# Design review: a helical minibinder for an Archangiaceae STAS domain-containing protein

Target, a STAS domain-containing protein from Archangiaceae: MSWRMTFEYDPQNDVVLAHFSRCLLVSAVDVQQWKADMEEKLSQFGRKVDLLLNLEGLEVTFTAGRLFGQARREVLERYTQRAYCYGGDEMTRMFLSTSGVLHGHPVNQYETRVQALMALLSERDAMRRRTTVMRPSSAHQLAAVR

Starting minibinder, 73 residues: SLREQKAEVRAELIQAMAEYWAVLNAIDEERENLGSADPDLVELAREWLAVVKRLFRLFAEVSRLVEEEERRQ

Predicted complex (target, then binder):
Amino acid sequence: MSWRMTFEYDPQNDVVLAHFSRCLLVSAVDVQQWKADMEEKLSQFGRKVDLLLNLEGLEVTFTAGRLFGQARREVLERYTQRAYCYGGDEMTRMFLSTSGVLHGHPVNQYETRVQALMALLSERDAMRRRTTVMRPSSAHQLAAVR
Amino acid sequence: SLREQKAEVRAELIQAMAEYWAVLNAIDEERENLGSADPDLVELAREWLAVVKRLFRLFAEVSRLVEEEERRQ
């Protein structure tokens, strides 16, 4: 199998970028290998990360679609705080949408890298605002500490 | 419009695939618990067949709409 899976860290946005090359998933064995490789790479960060997945170069066949959706969900739940994806062929995108319907969760998929990144950053900012609103006045707390 | 028809069939296909995957999940769970001769597996096999027939029809319709869209471009 000649597939390649590469991970880059973008320190400016604090986002991990995943790329795939010649990753063809046909069988349960292929899906389990893909899952294992994802887990190996993501575990190296030592924390849950914000992940941006480029689906280009990842091809999932009908026979692997169900198990791929399940494996992807399991990996993302364990190793990511937020995960967004973009690109990819229509069949792979449909399998992801199907997994989202089956499990009652959005799959955060977009057409382009910019759209996916903007959505990720928007969610991150929204969560920060929710956390700030739920706490006592920051000025009061900062004055007590400073 | 052709774009609207394609989107509607795509949505139906996604929903049908989710139902199919749910049946496959139930079959896998039943085989783990009780073995392949379980009467509940027979009933799931009937549901499986019904969903597969619907999936074939929907895939054929998507293919036709994609071909029609390509001819118009």

Nothing here has been measured: all structures and effects on binding come from a structure prediction model.

The target site is mostly helical, with a hydrophobic patch formed by F62, M91, M94, F95, V101 and L102, flanked by E90 and R66. The binder covers it mainly with helix 1, using L13, I14, M17, A18, Y20 and W21, helped by F59 from helix 2. Binder R10 forms a salt bridge with target E90, while binder L24, N25 and D28 gather around target R66. Each design below is made from the best one so far, called the incumbent, and compared with it.

## Design 1: D to W at position 28

Replacing D with W at position 28 sends computed binding sharply down. In the incumbent, this helix 1 aspartate forms a salt bridge with target R66. With tryptophan, the model cannot place the binder reliably. The lost charge pairing is a likely cause, though the added bulk may also matter.

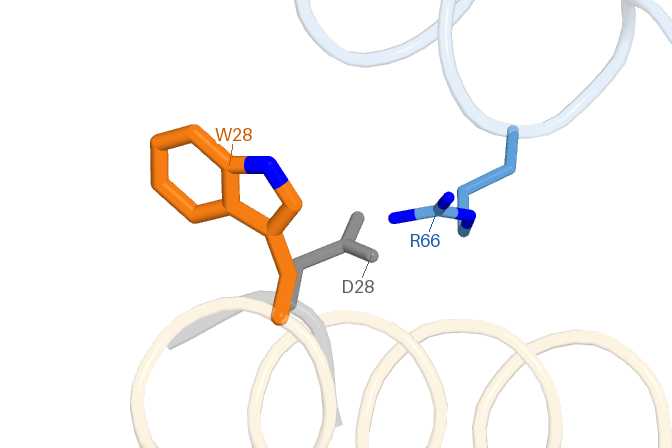
D to W at position 28 near target R66, with the old side chain gray, the new one orange and target residues blue. Here and below, any dashes link polar atoms that lie close in one sampled model; the discussion ignores those that don't recur across predictions.

## Design 2: R to K at 10, W to F at 21, A to K at 22

This design combines R to K at position 10, W to F at position 21 and A to K at position 22, and it underperforms in silico. Binder W21 normally lies against target G65, R66, F95, T98, S99 and L102, a surface that phenylalanine may be too small to cover. The lysines replace the partner of target E90 and an alanine that grazes target L102. No dependable pose emerges, and the effects cannot be separated.

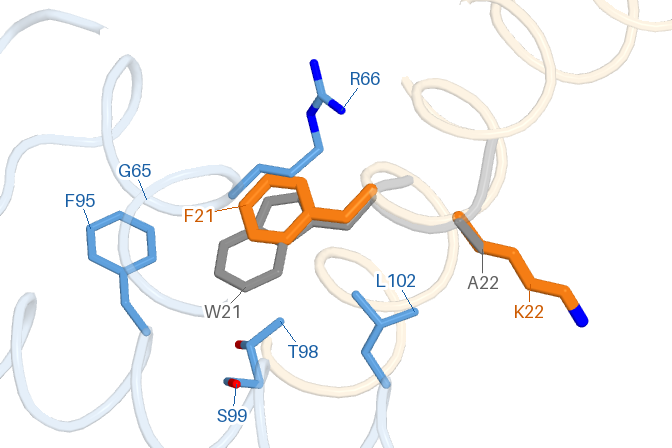
W to F at position 21 and A to K at position 22, with target G65, R66, F95, T98, S99 and L102.

## Design 3: N to Q at position 25

With N to Q at position 25, the binder is less likely to bind, by the model. The asparagine hydrogen-bonds to target R66, whereas the glutamine variant's placement is uncertain. Since the amide is retained, the extra methylene may put it at an awkward distance from the arginine.

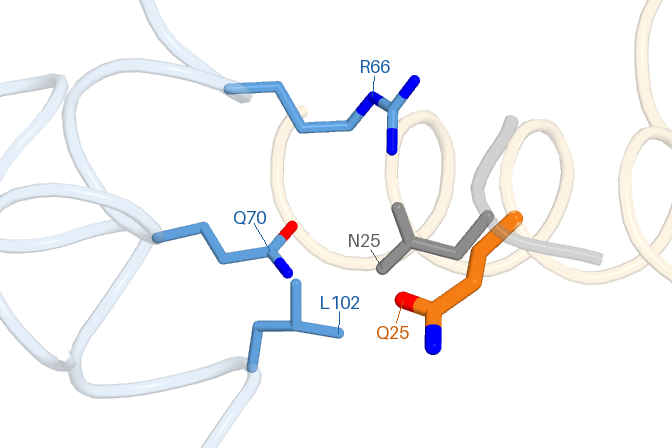
N to Q at position 25, with target R66, Q70 and L102.

## Design 4: R to K at 10, L to V at 13, D to T at 28

R to K at position 10, L to V at position 13 and D to T at position 28 give a design predicted to bind far more weakly. The original residues pair with target E90, pack against target M94 and pair with target R66, respectively. The new complex is too uncertain to read, but disturbing both charged ends of the interface is plausibly costly. The starting design remains the incumbent.

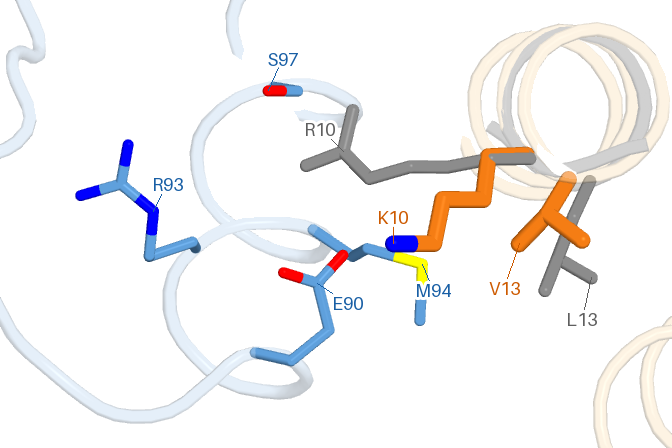
R to K at position 10 and L to V at position 13, with target E90, R93, M94 and S97.

## Design 5: V to Y at position 62

On changing V to Y at position 62 of the binder, computed binding goes up. The valine, on helix 2, makes no lasting contact with the target. Tyrosine hydrogen-bonds to target E90 and packs against both E90 and M94. A long aromatic side chain with a polar tip appears well suited to this border between hydrophobic and charged surface. This design becomes the incumbent.

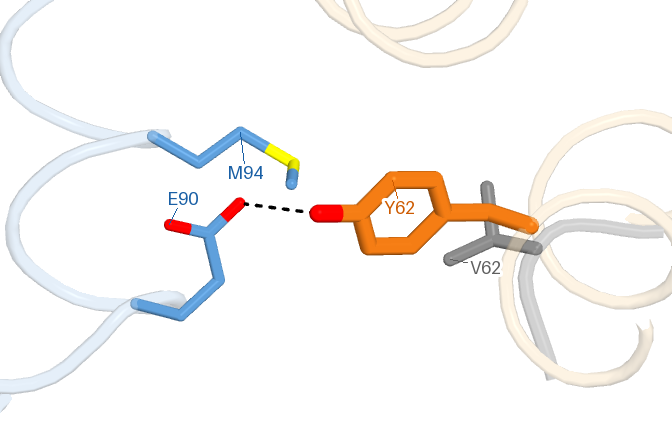
V to Y at position 62, with target E90 and M94.

## Design 6: I to M at 27, S to P at 36, W to E at 48

Together, I to M at position 27, S to P at position 36 and W to E at position 48 outperform the incumbent in silico. They sit in helix 1, a loop and helix 2, respectively, and none consistently touches the target before or after. Elsewhere, binder R10 gains packing against target M94, binder I14 and M17 lose theirs, and binder L55 leaves target F62.

These shifts do not explain the gain. An effect on the binder's own fold, such as proline stiffening the loop, is possible but not isolated. All three replacements are carried forward.

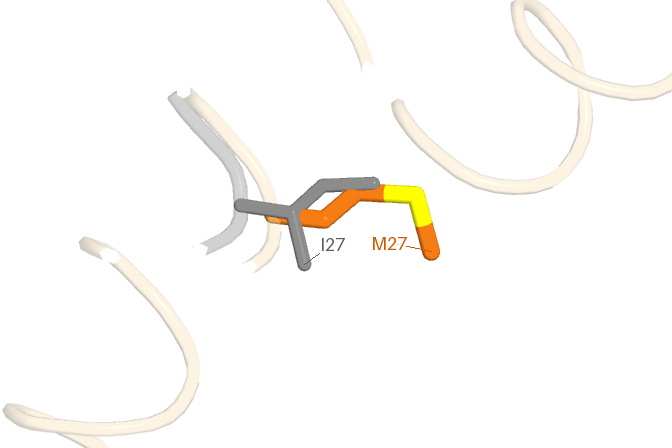
I to M at position 27, with no target residue near enough to be drawn.

## Design 7: A to V at 18, N to D at 25, Y to V at 62

The replacements are A to V at position 18, N to D at position 25 and Y to V at position 62, and computed binding drops steeply. Binder V18 keeps the alanine's contacts with target V101 and L102 and adds T98. Binder D25 turns the hydrogen bond with target R66 into a salt bridge and hydrogen-bonds to target Q70. Binder V62, however, gives up the tyrosine's hold on target E90 and M94.

Design 5 suggests that losing the tyrosine accounts for part of the drop, and crowding at position 18 may add to it. New contacts alone do not guarantee a better prediction.

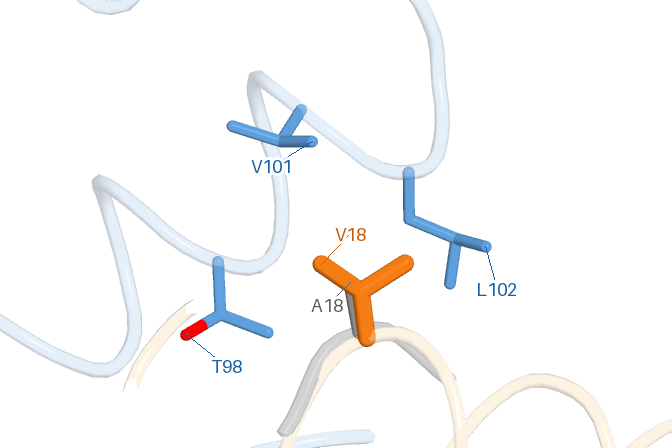
A to V at position 18, with target T98, V101 and L102.

## Design 8: I to Q at position 14

By the model, I to Q at position 14 makes binding much less likely. The isoleucine rests against target S97 and T98, and with glutamine no convincing complex forms. Although those target residues are polar, the space between the helices seems to favor a compact hydrophobic group over an amide that would have to shed water.

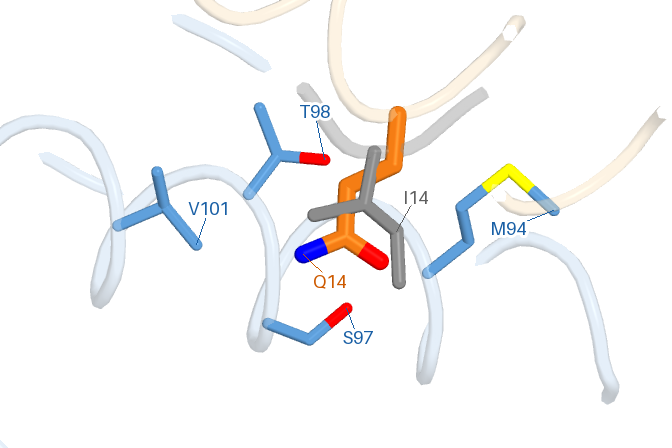
I to Q at position 14, with target M94, S97, T98 and V101.

## Design 9: R to K at 10, I to A at 14, Y to F at 62

A design carrying R to K at position 10, I to A at position 14 and Y to F at position 62 underperforms badly in silico. In the incumbent, binder R10 and Y62 both engage target E90 and M94. Phenylalanine lacks the hydroxyl that bonds to E90, lysine changes the reach of the charge, and alanine probably leaves a gap beside target S97 and T98. Any of these could contribute, and there is no trustworthy pose to inspect.

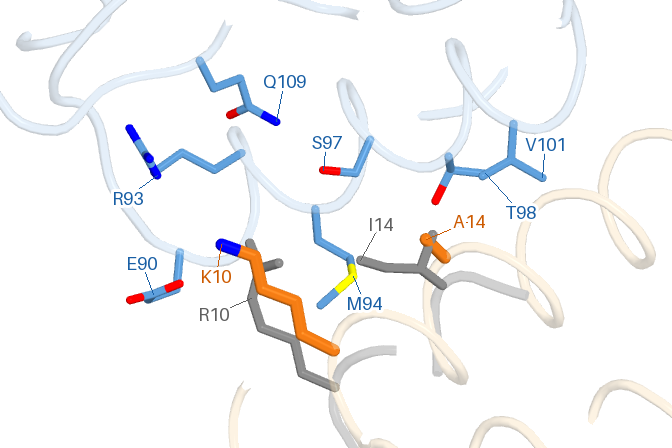
R to K at position 10 and I to A at position 14, with target residues including E90, R93, M94, S97 and T98.

## Design 10: L to Y at 13, I to L at 14, Q to P at 15

Much weaker binding is predicted for L to Y at position 13, I to L at position 14 and Q to P at position 15.

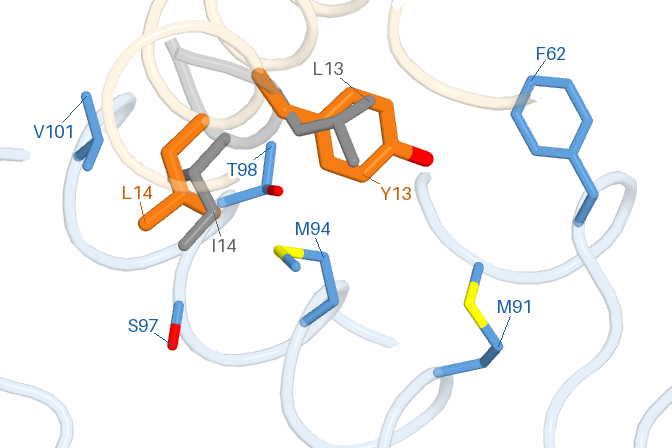
L to Y at position 13 and I to L at position 14, with target F62, M91, M94, S97, T98 and V101.

## Design 11: L to Y at 13, M to R at 17, A to V at 22

With L to Y at position 13, M to R at position 17 and A to V at position 22, computed binding falls a long way. The model finds no settled arrangement. Binder L13 had covered target M94, binder M17 had packed against target F95 and T98, and binder A22 had only brushed target L102. Burying an arginine in the hydrophobic center is a likely liability, though it is not tested alone.

Design 10, which shares the tyrosine, does yield readable contacts. There, binder Y13 still packs against target M94, binder L14 keeps target S97 but trades T98 for M94, and binder P15 loses the glutamine's faint touch on target V101. Binder M17 gains target F62, binder F59 loses it, and binder R10 loses its salt bridge to target E90. Proline distorting helix 1 could explain those scattered shifts, so neither design singles out Y13.

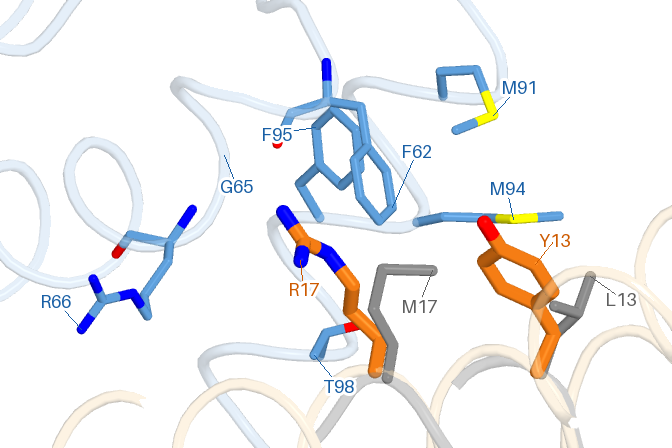
M to R at position 17 and L to Y at position 13, with target residues including F62, M91, M94, F95 and T98.

## Design 12: I to H at position 14

Changing I to H at position 14 leaves the design far less likely to bind, by the model. The isoleucine's packing against target S97 and T98 gives way to an unresolved interface. As with glutamine, a larger, polar side chain seems to fit poorly here. Design 6 is still the incumbent.

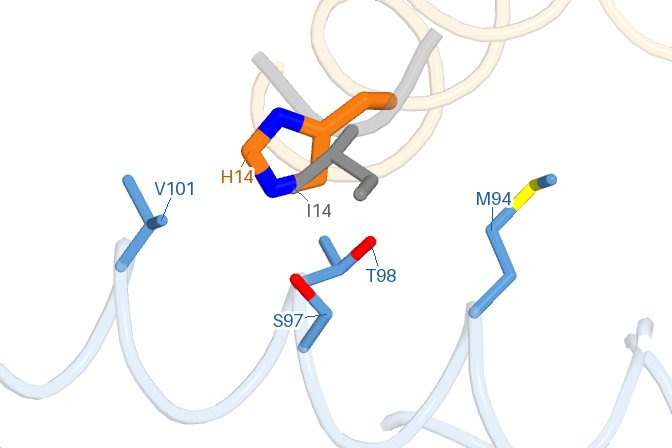
I to H at position 14, with target M94, S97, T98 and V101.

## Design 13: L to I at 13, N to D at 25, F to A at 56

L to I at position 13, N to D at position 25 and F to A at position 56 yield a design predicted to bind more tightly. Binder I13 packs against target M94 as leucine did, and binder D25 replaces a hydrogen bond to target R66 with a salt bridge. Position 56, on helix 2, has no persistent target contact either way, and binder A18 loses touch with target L102.

Another carboxylate beside R66 is an appealing explanation, but it is not isolated, and the same replacement did not rescue design 7. All three replacements enter the new incumbent.

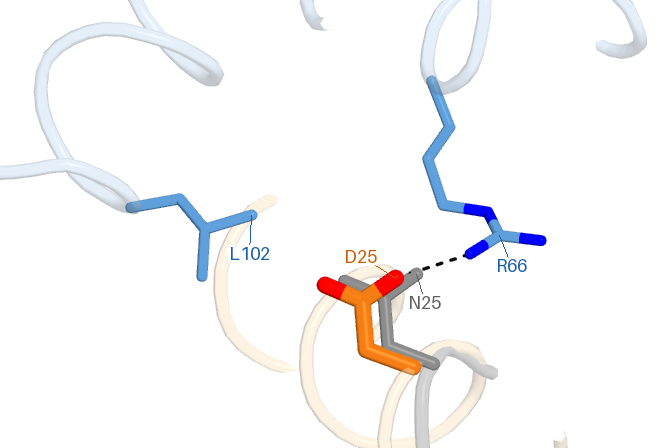
N to D at position 25, with target R66 and L102.

## Design 14: R to I at 10, I to K at 14, D to P at 28

After R to I at position 10, I to K at position 14 and D to P at position 28, computed binding goes far down. The side chains that formed salt bridges with target E90 and R66 are gone, and a charge replaces the hydrophobic contact with target S97. Proline may also disrupt helix 1. The binder cannot be positioned with confidence, and each replacement is a plausible cause.

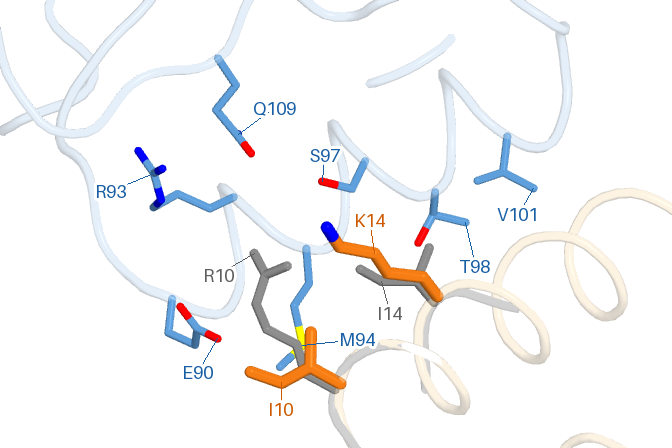
R to I at position 10 and I to K at position 14, with target residues including E90, R93, M94 and S97.

## Design 15: Y to I at position 20

The single replacement Y to I at position 20 underperforms in silico. Tyrosine packs against target F62, while isoleucine makes no sustained target contact. Binder I14, M17 and L55 pick up contacts with target V101, M94 and F62, respectively, but these apparently do not make up for the aromatic pairing.

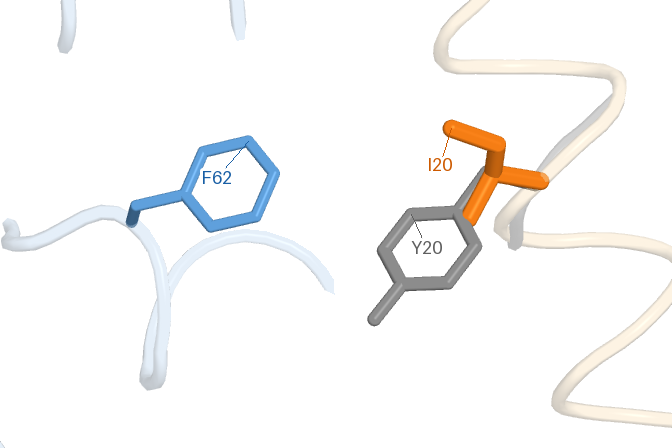
Y to I at position 20, with target F62.

## Design 16: I to V at 14, M to L at 17, F to L at 59

With I to V at position 14, M to L at position 17 and F to L at position 59, the binder is predicted to bind more weakly. Binder V14 keeps target S97 and adds V101, and binder L17 retains the methionine's contacts with target F62, F95 and T98. Binder L59 no longer reaches target F62 and M91. That loss is the most visible explanation, though the other replacements may contribute.

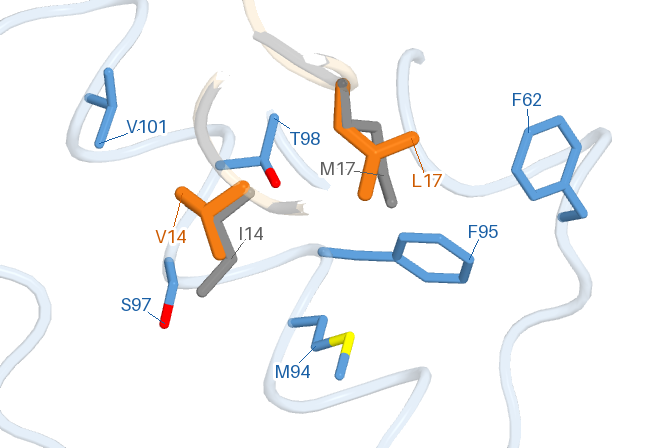
I to V at position 14 and M to L at position 17, with target F62, M94, F95, S97, T98 and V101.

## The resulting binder

Design 13 is the best overall and far outperforms the start in silico. It carries Y62 from design 5, M27, P36 and E48 from design 6, and its own I13, D25 and A56. The model is confident in its interface.

Final sequence: SLREQKAEVRAEIIQAMAEYWAVLDAMDEERENLGPADPDLVELAREELAVVKRLARLFAEYSRLVEEEERRQ

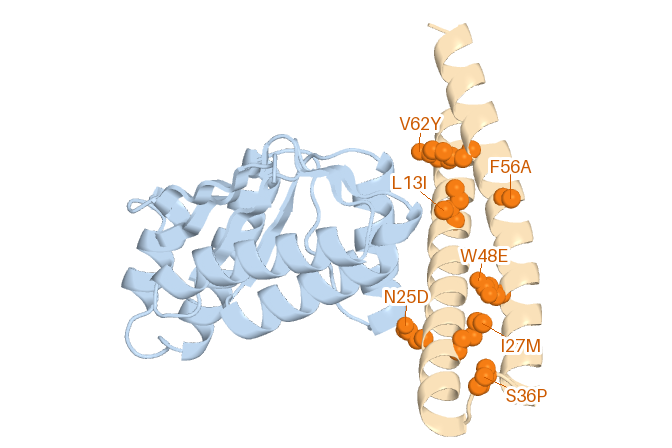
The whole final complex, with the target pale blue, the binder pale orange and side chains that differ from the start as orange spheres.

## What this target wants from a binder

The predictions favor a hydrophobic helix face with complementary charges at its ends. In the center, they favor binder I13 or L13 against target M94, a compact hydrophobic residue such as I14 against target S97, and M17 and W21 over target F95 and T98. Aromatic residues at binder positions 20 and 59 appear to suit target F62, with direct evidence only for position 20.

At one end, the predictions favor binder R10 and Y62 beside target E90 and M94; the tyrosine is the only gain traced to a single replacement. At the other, they favor binder D28, and possibly D25, facing target R66.

The modelled outcomes argue against polar residues at position 14, tryptophan in place of D28, glutamine at 25 and isoleucine at 20. Less directly, since these come only in combinations, they discourage a charge at 17, a smaller ring at 21, replacing R10 and putting proline within helix 1.